Changing an antibody Fv against a DUF2442 domain-containing protein

The target is a DUF2442 domain-containing protein from Desulfuromonadia.

Target sequence: MQQVDVLPDYRLFVRFLDGLEGYVNMKSFLFSDQVGVFVDLRDPDRFTQAALVYGAVTWPGDLDLAPDAMYDQIKAVGEWNLD

Starting Fv, numbered sequentially along each chain: VH: QVKLVESGGGVVQPGRSLRLSCEASGFTFSEHGIHWVRQAPGKGLEWVAVIYPKPSIKYYADSVKGRFTISRDNSKNTVFMQMDSLRAEDTAVYYCHRGSLSEGKLYSYWGQGTLVTVSS VL: DIQMTQSPSTLSASVGDRVTITCRASQFIDGFFAWYQQKPGKAPKLLIYKASNLESGVPSRFSGSGSETHFTLTISSLQPDDVATYYCQERDISSLTFGQGTKVEIK

This is the structural model for those sequences.
Amino acid sequence: MQQVDVLPDYRLFVRFLDGLEGYVNMKSFLFSDQVGVFVDLRDPDRFTQAALVYGAVTWPGDLDLAPDAMYDQIKAVGEWNLD
Amino acid sequence: QVKLVESGGGVVQPGRSLRLSCEASGFTFSEHGIHWVRQAPGKGLEWVAVIYPKPSIKYYADSVKGRFTISRDNSKNTVFMQMDSLRAEDTAVYYCHRGSLSEGKLYSYWGQGTLVTVSS
Amino acid sequence: DIQMTQSPSTLSASVGDRVTITCRASQFIDGFFAWYQQKPGKAPKLLIYKASNLESGVPSRFSGSGSETHFTLTISSLQPDDVATYYCQERDISSLTFGQGTKVEIK
């Protein structure tokens, strides 16, 4: 993964090394009952700390998103809607 | 033990500038976003701006865009707000505010405020 | 921009009365929603977070409910210490919006 940018509304813009790009929409998931270990990302202070660590979108506390799942969803639909 | 202290308020004429400071202590400053919230005399609370731990991530209320600039210096545990082209409607008490979520609980901290008066 | 409209703007009630303050949002609030209390000359104090969670040290006579576009703060039995102005608040990555406030007074 080449780039991650934080956007309003708990969204990310991502670009992969091959030029594939798209959006990751996390708001619905983060404010659901299924949020699990990601609950602290409801805090904008934590969410805005998204970075690339070893090619994966990662937050403090070693929370990350699977880059293969992200790639497949963006390739198929143009975005990944977490739910 | 968390403490936020605003300074830099004063009386200025319209069109002039002021710089507000907010000094923080009692927490790891570099890990938290800091807001400015203002309250005009006898009026409600109005959000002004935020700066996040990544200082390039910052947002402004429409009423101040292009005139106010928020910044931070983590070595001084301080947030600044440069206020240019001040108008009478910018007259308010300016609060520094931290709202943090940890383990599902919100921790809300406010300073005591600094008064800015913009008048001829 | 989300507009947050509180009702009523001013509320006058007797000690012991049940009082209700509402907050209506112009858009769906999927994120963070809170209620604040402010007394003259003081900074705001958090009462309720995540629409219904009572902040530590806040009396149990305070409660919050609602979702989406309609939120309610209730004081089950009004006390003299509750004379204040109350604000609803939503928060997102790029914004932090307050309602215009509800001033609560004792008759």

All structures and binding effects described here come from computation, and none has been measured.

Design 1. VH P53F, in CDR-H2, is predicted to bind much worse than the starting Fv, which remains the running best. Phenylalanine rests against target Gln49 as proline did, and VH His32 gains a hydrogen bond to target Asp45. However, neighboring VH Tyr52 loses its packing on Asp45, and VH Lys54 its packing on Gln49. The small, rigid proline may hold the loop in shape for them.

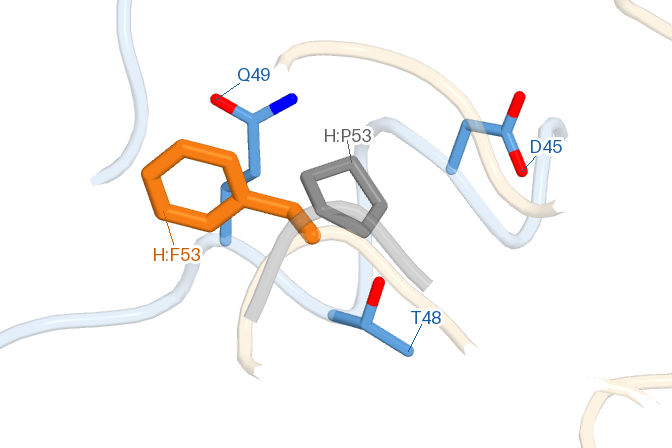
VH P53F near target Asp45, Thr48 and Gln49, with the old side chain gray, the new one orange and target residues blue. In every panel, a dashed line is a polar contact in that particular model; the discussion ignores those that don't recur across predictions.

Design 2. With VL R91Y, in CDR-L3, predicted binding is much weaker. Arginine forms salt bridges with target Asp43 and Asp45 and lies against Pro44, whereas tyrosine keeps only the Pro44 contact. The backbone hydrogen bond from VH Leu101 to target Asp43 also disappears, as does the salt bridge from VL Asp92 to target Lys27. A bulky ring seems to fit this acidic spot poorly, and Arg91 stays.

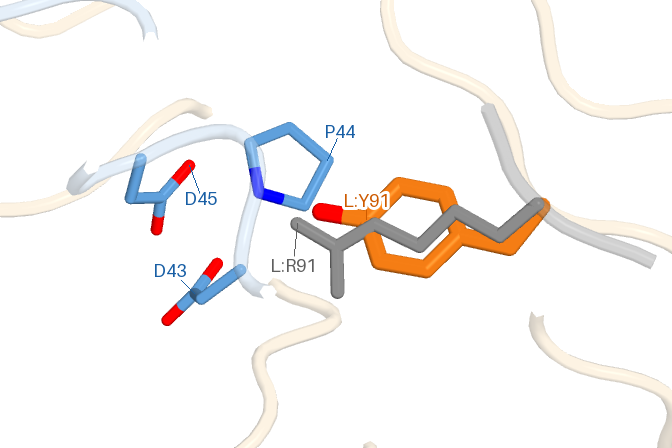
VL R91Y beside target Asp43, Pro44 and Asp45.

Design 3. VH G33V and VH Y52H together are predicted to bind much worse. In the running best, the backbone of Gly33 in CDR-H1 hydrogen-bonds to target Asp45, while Tyr52 covers target Pro44, Asp45 and Thr48. The variant cannot be placed reliably on the target, so its contacts are unknown. Crowding by valine or the smaller ring of histidine could be responsible.

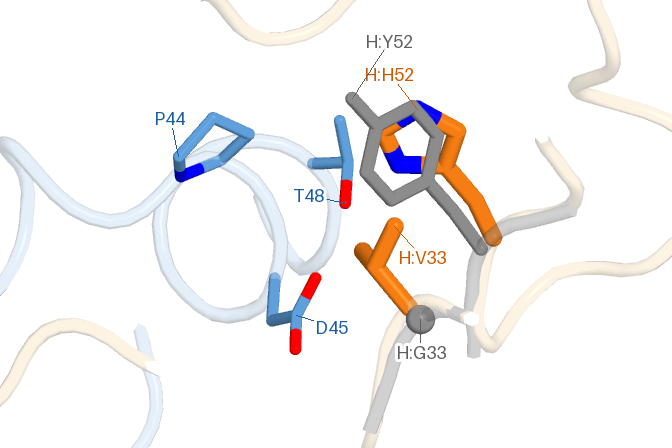
VH G33V and Y52H laid onto the earlier design's pose, with target Pro44, Asp45 and Thr48.

Design 4. The pair VH H32Y and VH G99I is predicted to bind better and becomes the running best. Position 32 in CDR-H1 and position 99 in CDR-H3 only graze target Asp45, before and after, though VH Pro53 now packs against that residue. These contacts explain little. The larger side chains may steady the loops, but neither replacement can be credited alone.

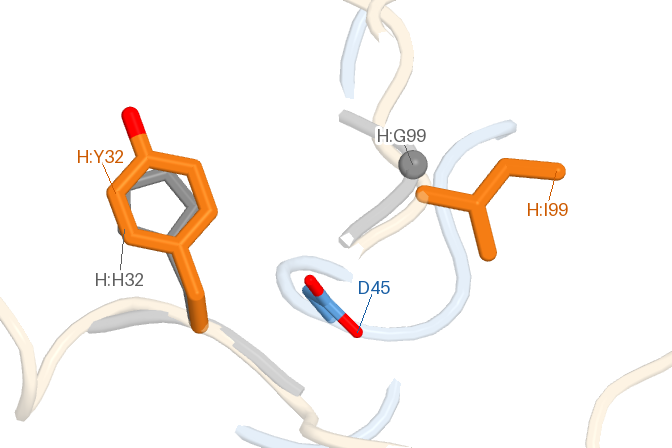
VH H32Y and G99I near target Asp45.

Design 5. Predicted binding is weaker with VL G31Y and VL R91Y. Tyr31, in CDR-L1, reaches target Phe31 and Arg42, where glycine made almost no contact. Tyr91 again lacks both salt bridges, and VL Ile93 loses target Pro8. Given design 2, Tyr91 is the likelier liability. Neither replacement is kept from this design.

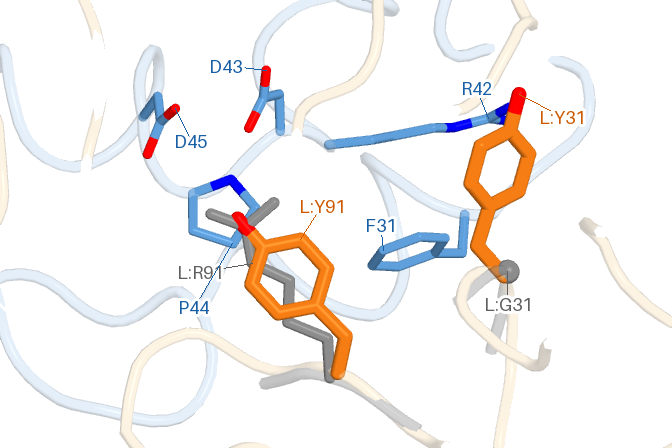
VL G31Y and R91Y with target Phe31, Arg42, Asp43, Pro44 and Asp45.

Design 6. Combining VH Y32K with VL D92I weakens predicted binding. Lysine brushes target Asp45 without forming a salt bridge. Isoleucine removes the negative charge of VL Asp92 from beside target Asp9, but finds no stable contact of its own. Packing from VL Asp30 to target Lys27 and from VL Ile93 to target Pro8 is also lost. Changes that look electrostatically sensible do not pay off in this pair.

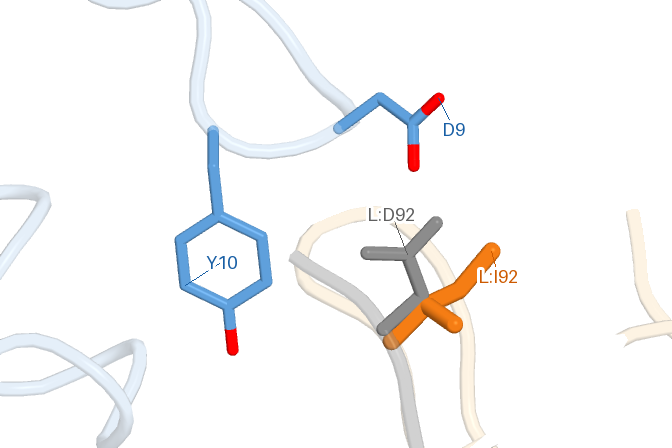
VL D92I near target Asp9 and Tyr10.

Design 7. VH E31D leaves predicted binding about the same, and the running best keeps Glu31. Both acidic side chains sit at the edge of the interface in CDR-H1, scarcely reaching target Asp45 and Gln49. Shortening the residue by one carbon probably has little to disturb.

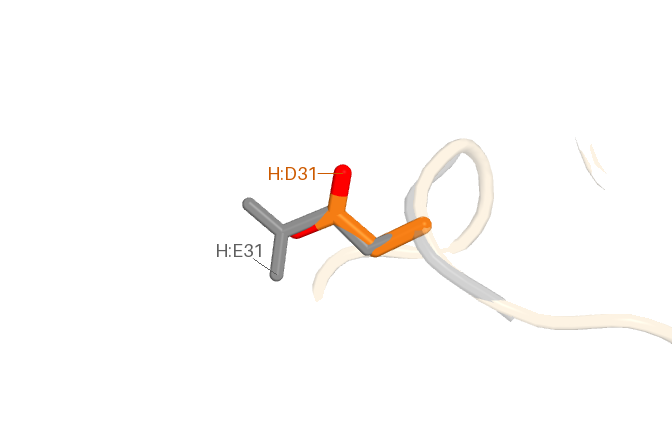
VH E31D, with no target residue close enough to be drawn.

Design 8. A design carrying VH Y52Q and VL I93V is predicted to bind much worse. Of the three target residues under Tyr52, glutamine retains only Thr48. Ile93, in CDR-L3, nestles among target Pro8, Tyr10, Pro44, Phe47 and Thr48, while the shorter valine reaches just the first two. Both positions give up Pro44, suggesting that this largely nonpolar surface needs fuller coverage, although their shares of the loss cannot be separated.

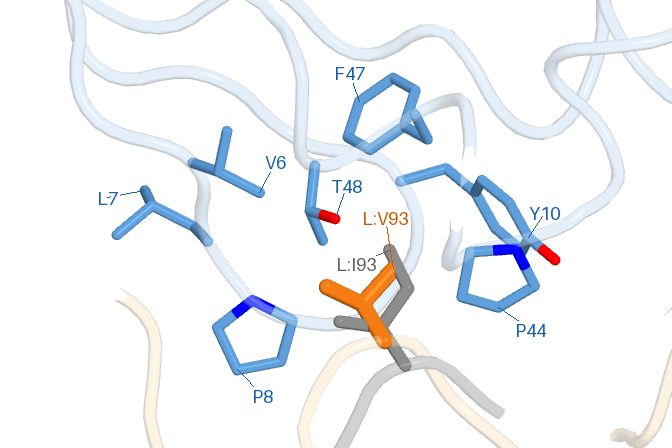
VL I93V among target Pro8, Tyr10, Pro44, Phe47 and Thr48.

Design 9. VH L101F, in CDR-H3, strengthens predicted binding and is carried forward. Phenylalanine preserves leucine's packing and backbone hydrogen bond with target Asp43, and adds packing against Arg42. The backbone of VH Glu103 also gains a hydrogen bond to target Asp40, and VL Phe32 picks up contact with target Phe31. An aromatic face is a good partner for arginine, which may account for part of the gain.

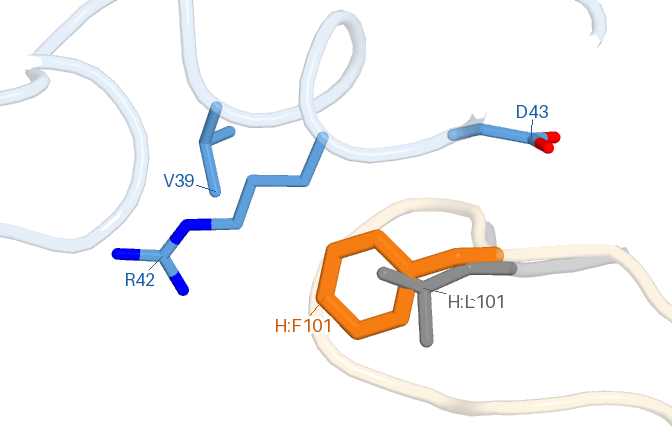
VH L101F with target Val39, Arg42 and Asp43.

Design 10. With VL G31Y and VL F32L, the Fv is predicted to bind better, and both replacements enter the running best. Tyr31 lies against target Phe31 and Arg42, the residues that VL Phe32 used to cover, while Leu32 contacts target Tyr10 and Phe31. Nearby, VL Ile29 joins the packing on Phe31 and VL Gln27 hydrogen-bonds to target Lys27. Broader coverage of the target's aromatic rings by CDR-L1 appears to outweigh the losses, which include the Arg42 and Asp40 contacts gained in design 9.

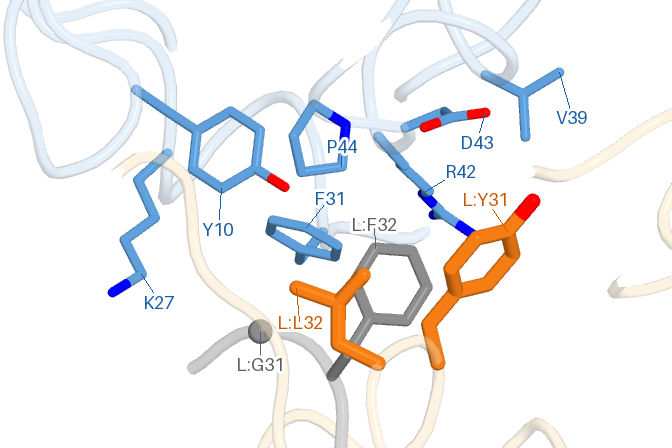
VL G31Y and F32L with target Tyr10, Lys27, Phe31 and Arg42.

Design 11. Predicted binding falls sharply with VH Y59H and VL D92S. Tyr59, in CDR-H2, rests on Pro8 in a target strand, and histidine fails to hold that contact. Serine removes the like charge beside target Asp9 but only skims Pro44. VL Gln27, Ile29 and Leu32 also lose their new contacts with target Lys27, Phe31 and Tyr10, respectively. Either replacement could be responsible.

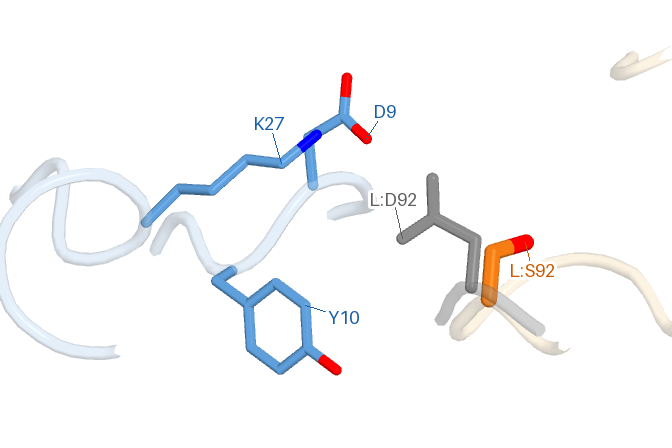
VL D92S near target Asp9, Tyr10 and Lys27.

Design 12. On its own, VH G33K is predicted to bind much worse. Lysine might seem a natural partner for target Asp45, but glycine meets that residue through its backbone, and the variant yields no trustworthy binding geometry. Together with design 3, this suggests that there is little room for a side chain here.

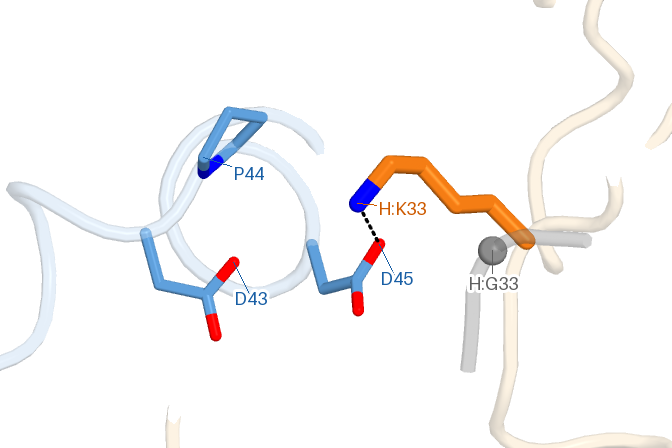
VH G33K near target Asp43, Pro44 and Asp45.

Design 13. VL I29T with VL R91Q gives essentially unchanged predicted binding, so the running best stands. Threonine still packs on target Phe31. Glutamine gives up both salt bridges and barely reaches target Pro44. Unless Thr29 compensates, those salt bridges matter less than design 2 implied, and the trouble with tyrosine may lie more in its shape than in the missing charge.

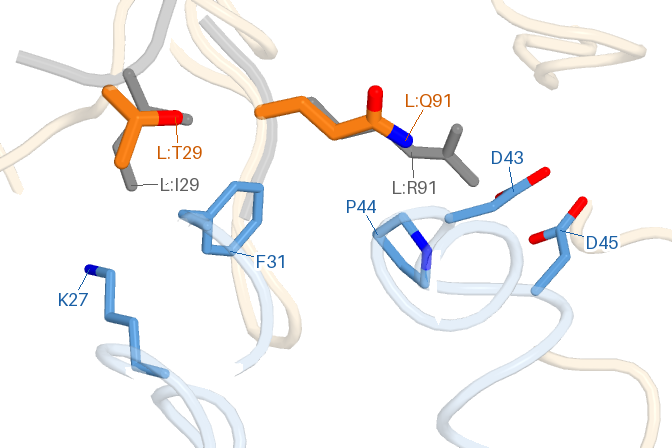
VL I29T and R91Q with target Lys27, Phe31, Asp43, Pro44 and Asp45.

Design 14. The replacements VL I29H and VL S94V are predicted to bind worse. Each keeps its partner, target Phe31 for position 29 and target Pro8 for position 94. Yet VL Tyr31 loses Phe31, VH Tyr59 loses Pro8, and VL Gln27 loses its hydrogen bond. The new side chains may be displacing neighbors that share the same surfaces.

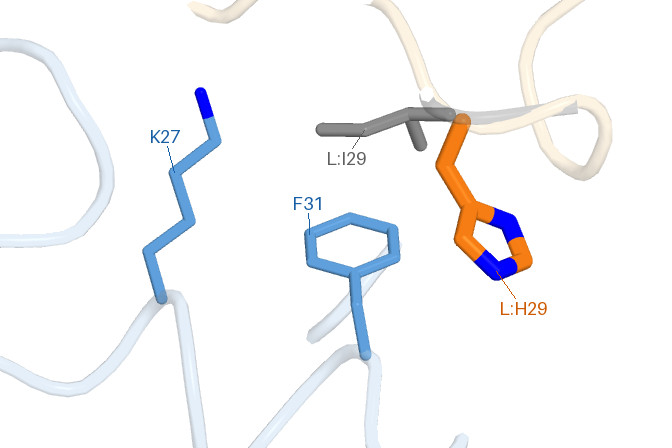
VL I29H beside target Lys27 and Phe31.

Design 15. Predicted binding is weaker for VH P53L with VL I93L. Leu53 adds target Asp45 to its Gln49 contact, but VH Tyr52 loses Asp45, as in design 1. Leu93 gains target Val6 while letting go of Pro8 and Pro44. Leucine and isoleucine are the same size, so branching may matter at this site, though the pair does not isolate it.

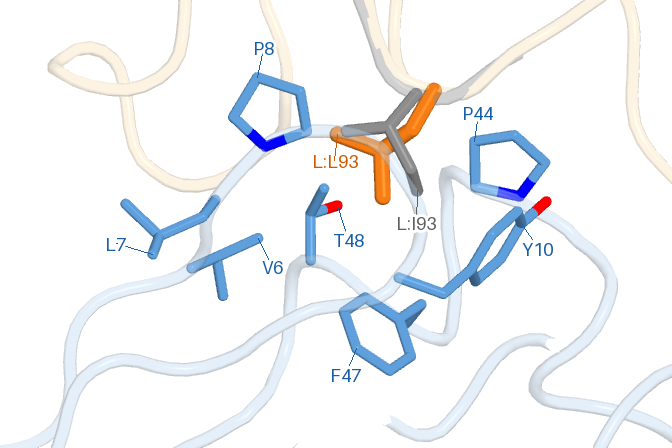
VL I93L among target Val6, Pro8, Tyr10, Pro44, Phe47 and Thr48.

Design 16. VH Y32H, which restores the starting residue, and VL L96I are together predicted to bind worse. His32 hydrogen-bonds to target Asp45, and VL Tyr31 to target Arg42, while CDR-L3 position 96 has no lasting target contact in either form. Meanwhile, VL Gln27, Ile29 and Leu32 lose the same contacts as in design 11. Extra hydrogen bonds do not guarantee a better prediction.

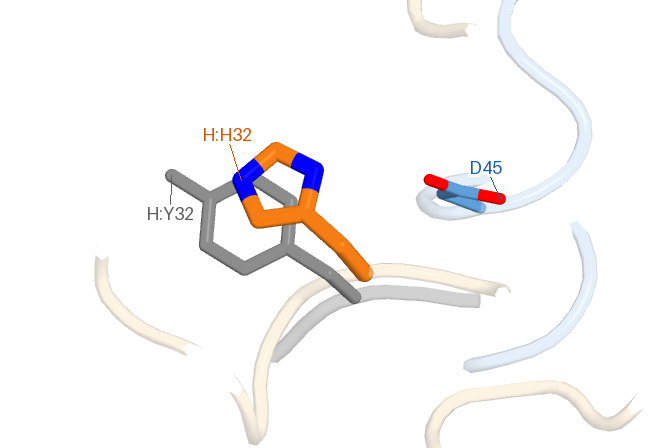
VH Y32H near target Asp45.

Design 17. VL I29V makes no appreciable difference to predicted binding, and Ile29 stays. Valine packs on target Phe31 just as isoleucine does. As with threonine in design 13, a smaller branched side chain seems sufficient.

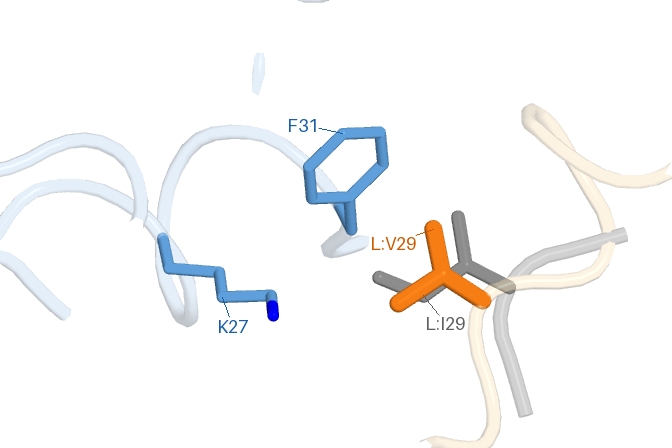
VL I29V beside target Lys27 and Phe31.

The best overall is design 10, carrying VH H32Y, G99I and L101F with VL G31Y and F32L. It is predicted to bind much better than the starting Fv, and its interface is modelled with confidence.

Final Fv: VH: QVKLVESGGGVVQPGRSLRLSCEASGFTFSEYGIHWVRQAPGKGLEWVAVIYPKPSIKYYADSVKGRFTISRDNSKNTVFMQMDSLRAEDTAVYYCHRISFSEGKLYSYWGQGTLVTVSS VL: DIQMTQSPSTLSASVGDRVTITCRASQFIDYLFAWYQQKPGKAPKLLIYKASNLESGVPSRFSGSGSETHFTLTISSLQPDDVATYYCQERDISSLTFGQGTKVEIK

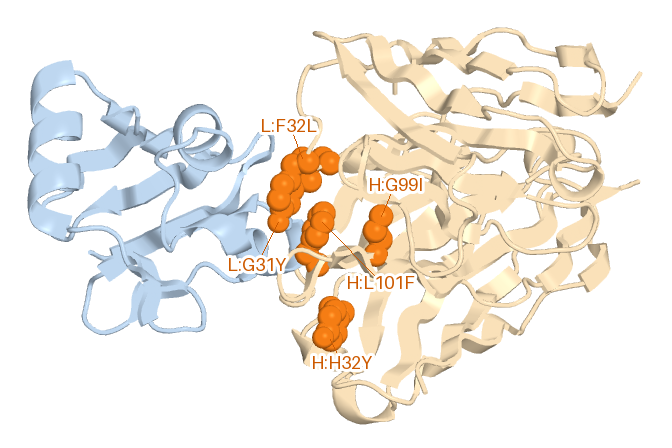
The final complex, with the target pale blue, the binder pale orange and side chains that differ from the start as orange spheres.

The predictions favor close, well-shaped packing around the target's Arg42 to Gln49 stretch and the nearby Pro8, Tyr10 and Phe31. VH Tyr52 and VL Ile93 cover much of this surface, with VH Tyr59 on Pro8, and every design that changes one of them fares worse, though always with a second replacement. VH Gly33 and Pro53 are best left as they are. Predicted gains come from aromatic Phe101 in VH, the VH pair Tyr32 and Ile99, and the VL pair Tyr31 and Leu32 against the target's aromatic rings.

VL position 29 accepts small branched residues. VL position 91 suits arginine and apparently tolerates glutamine, but not tyrosine. The predictions argue against adding a side chain at VH 33, enlarging VH 53, or relying on charge alone: neither the lysines placed near target Asp45 nor the removals of VL Asp92 from beside target Asp9 appear in any improved design.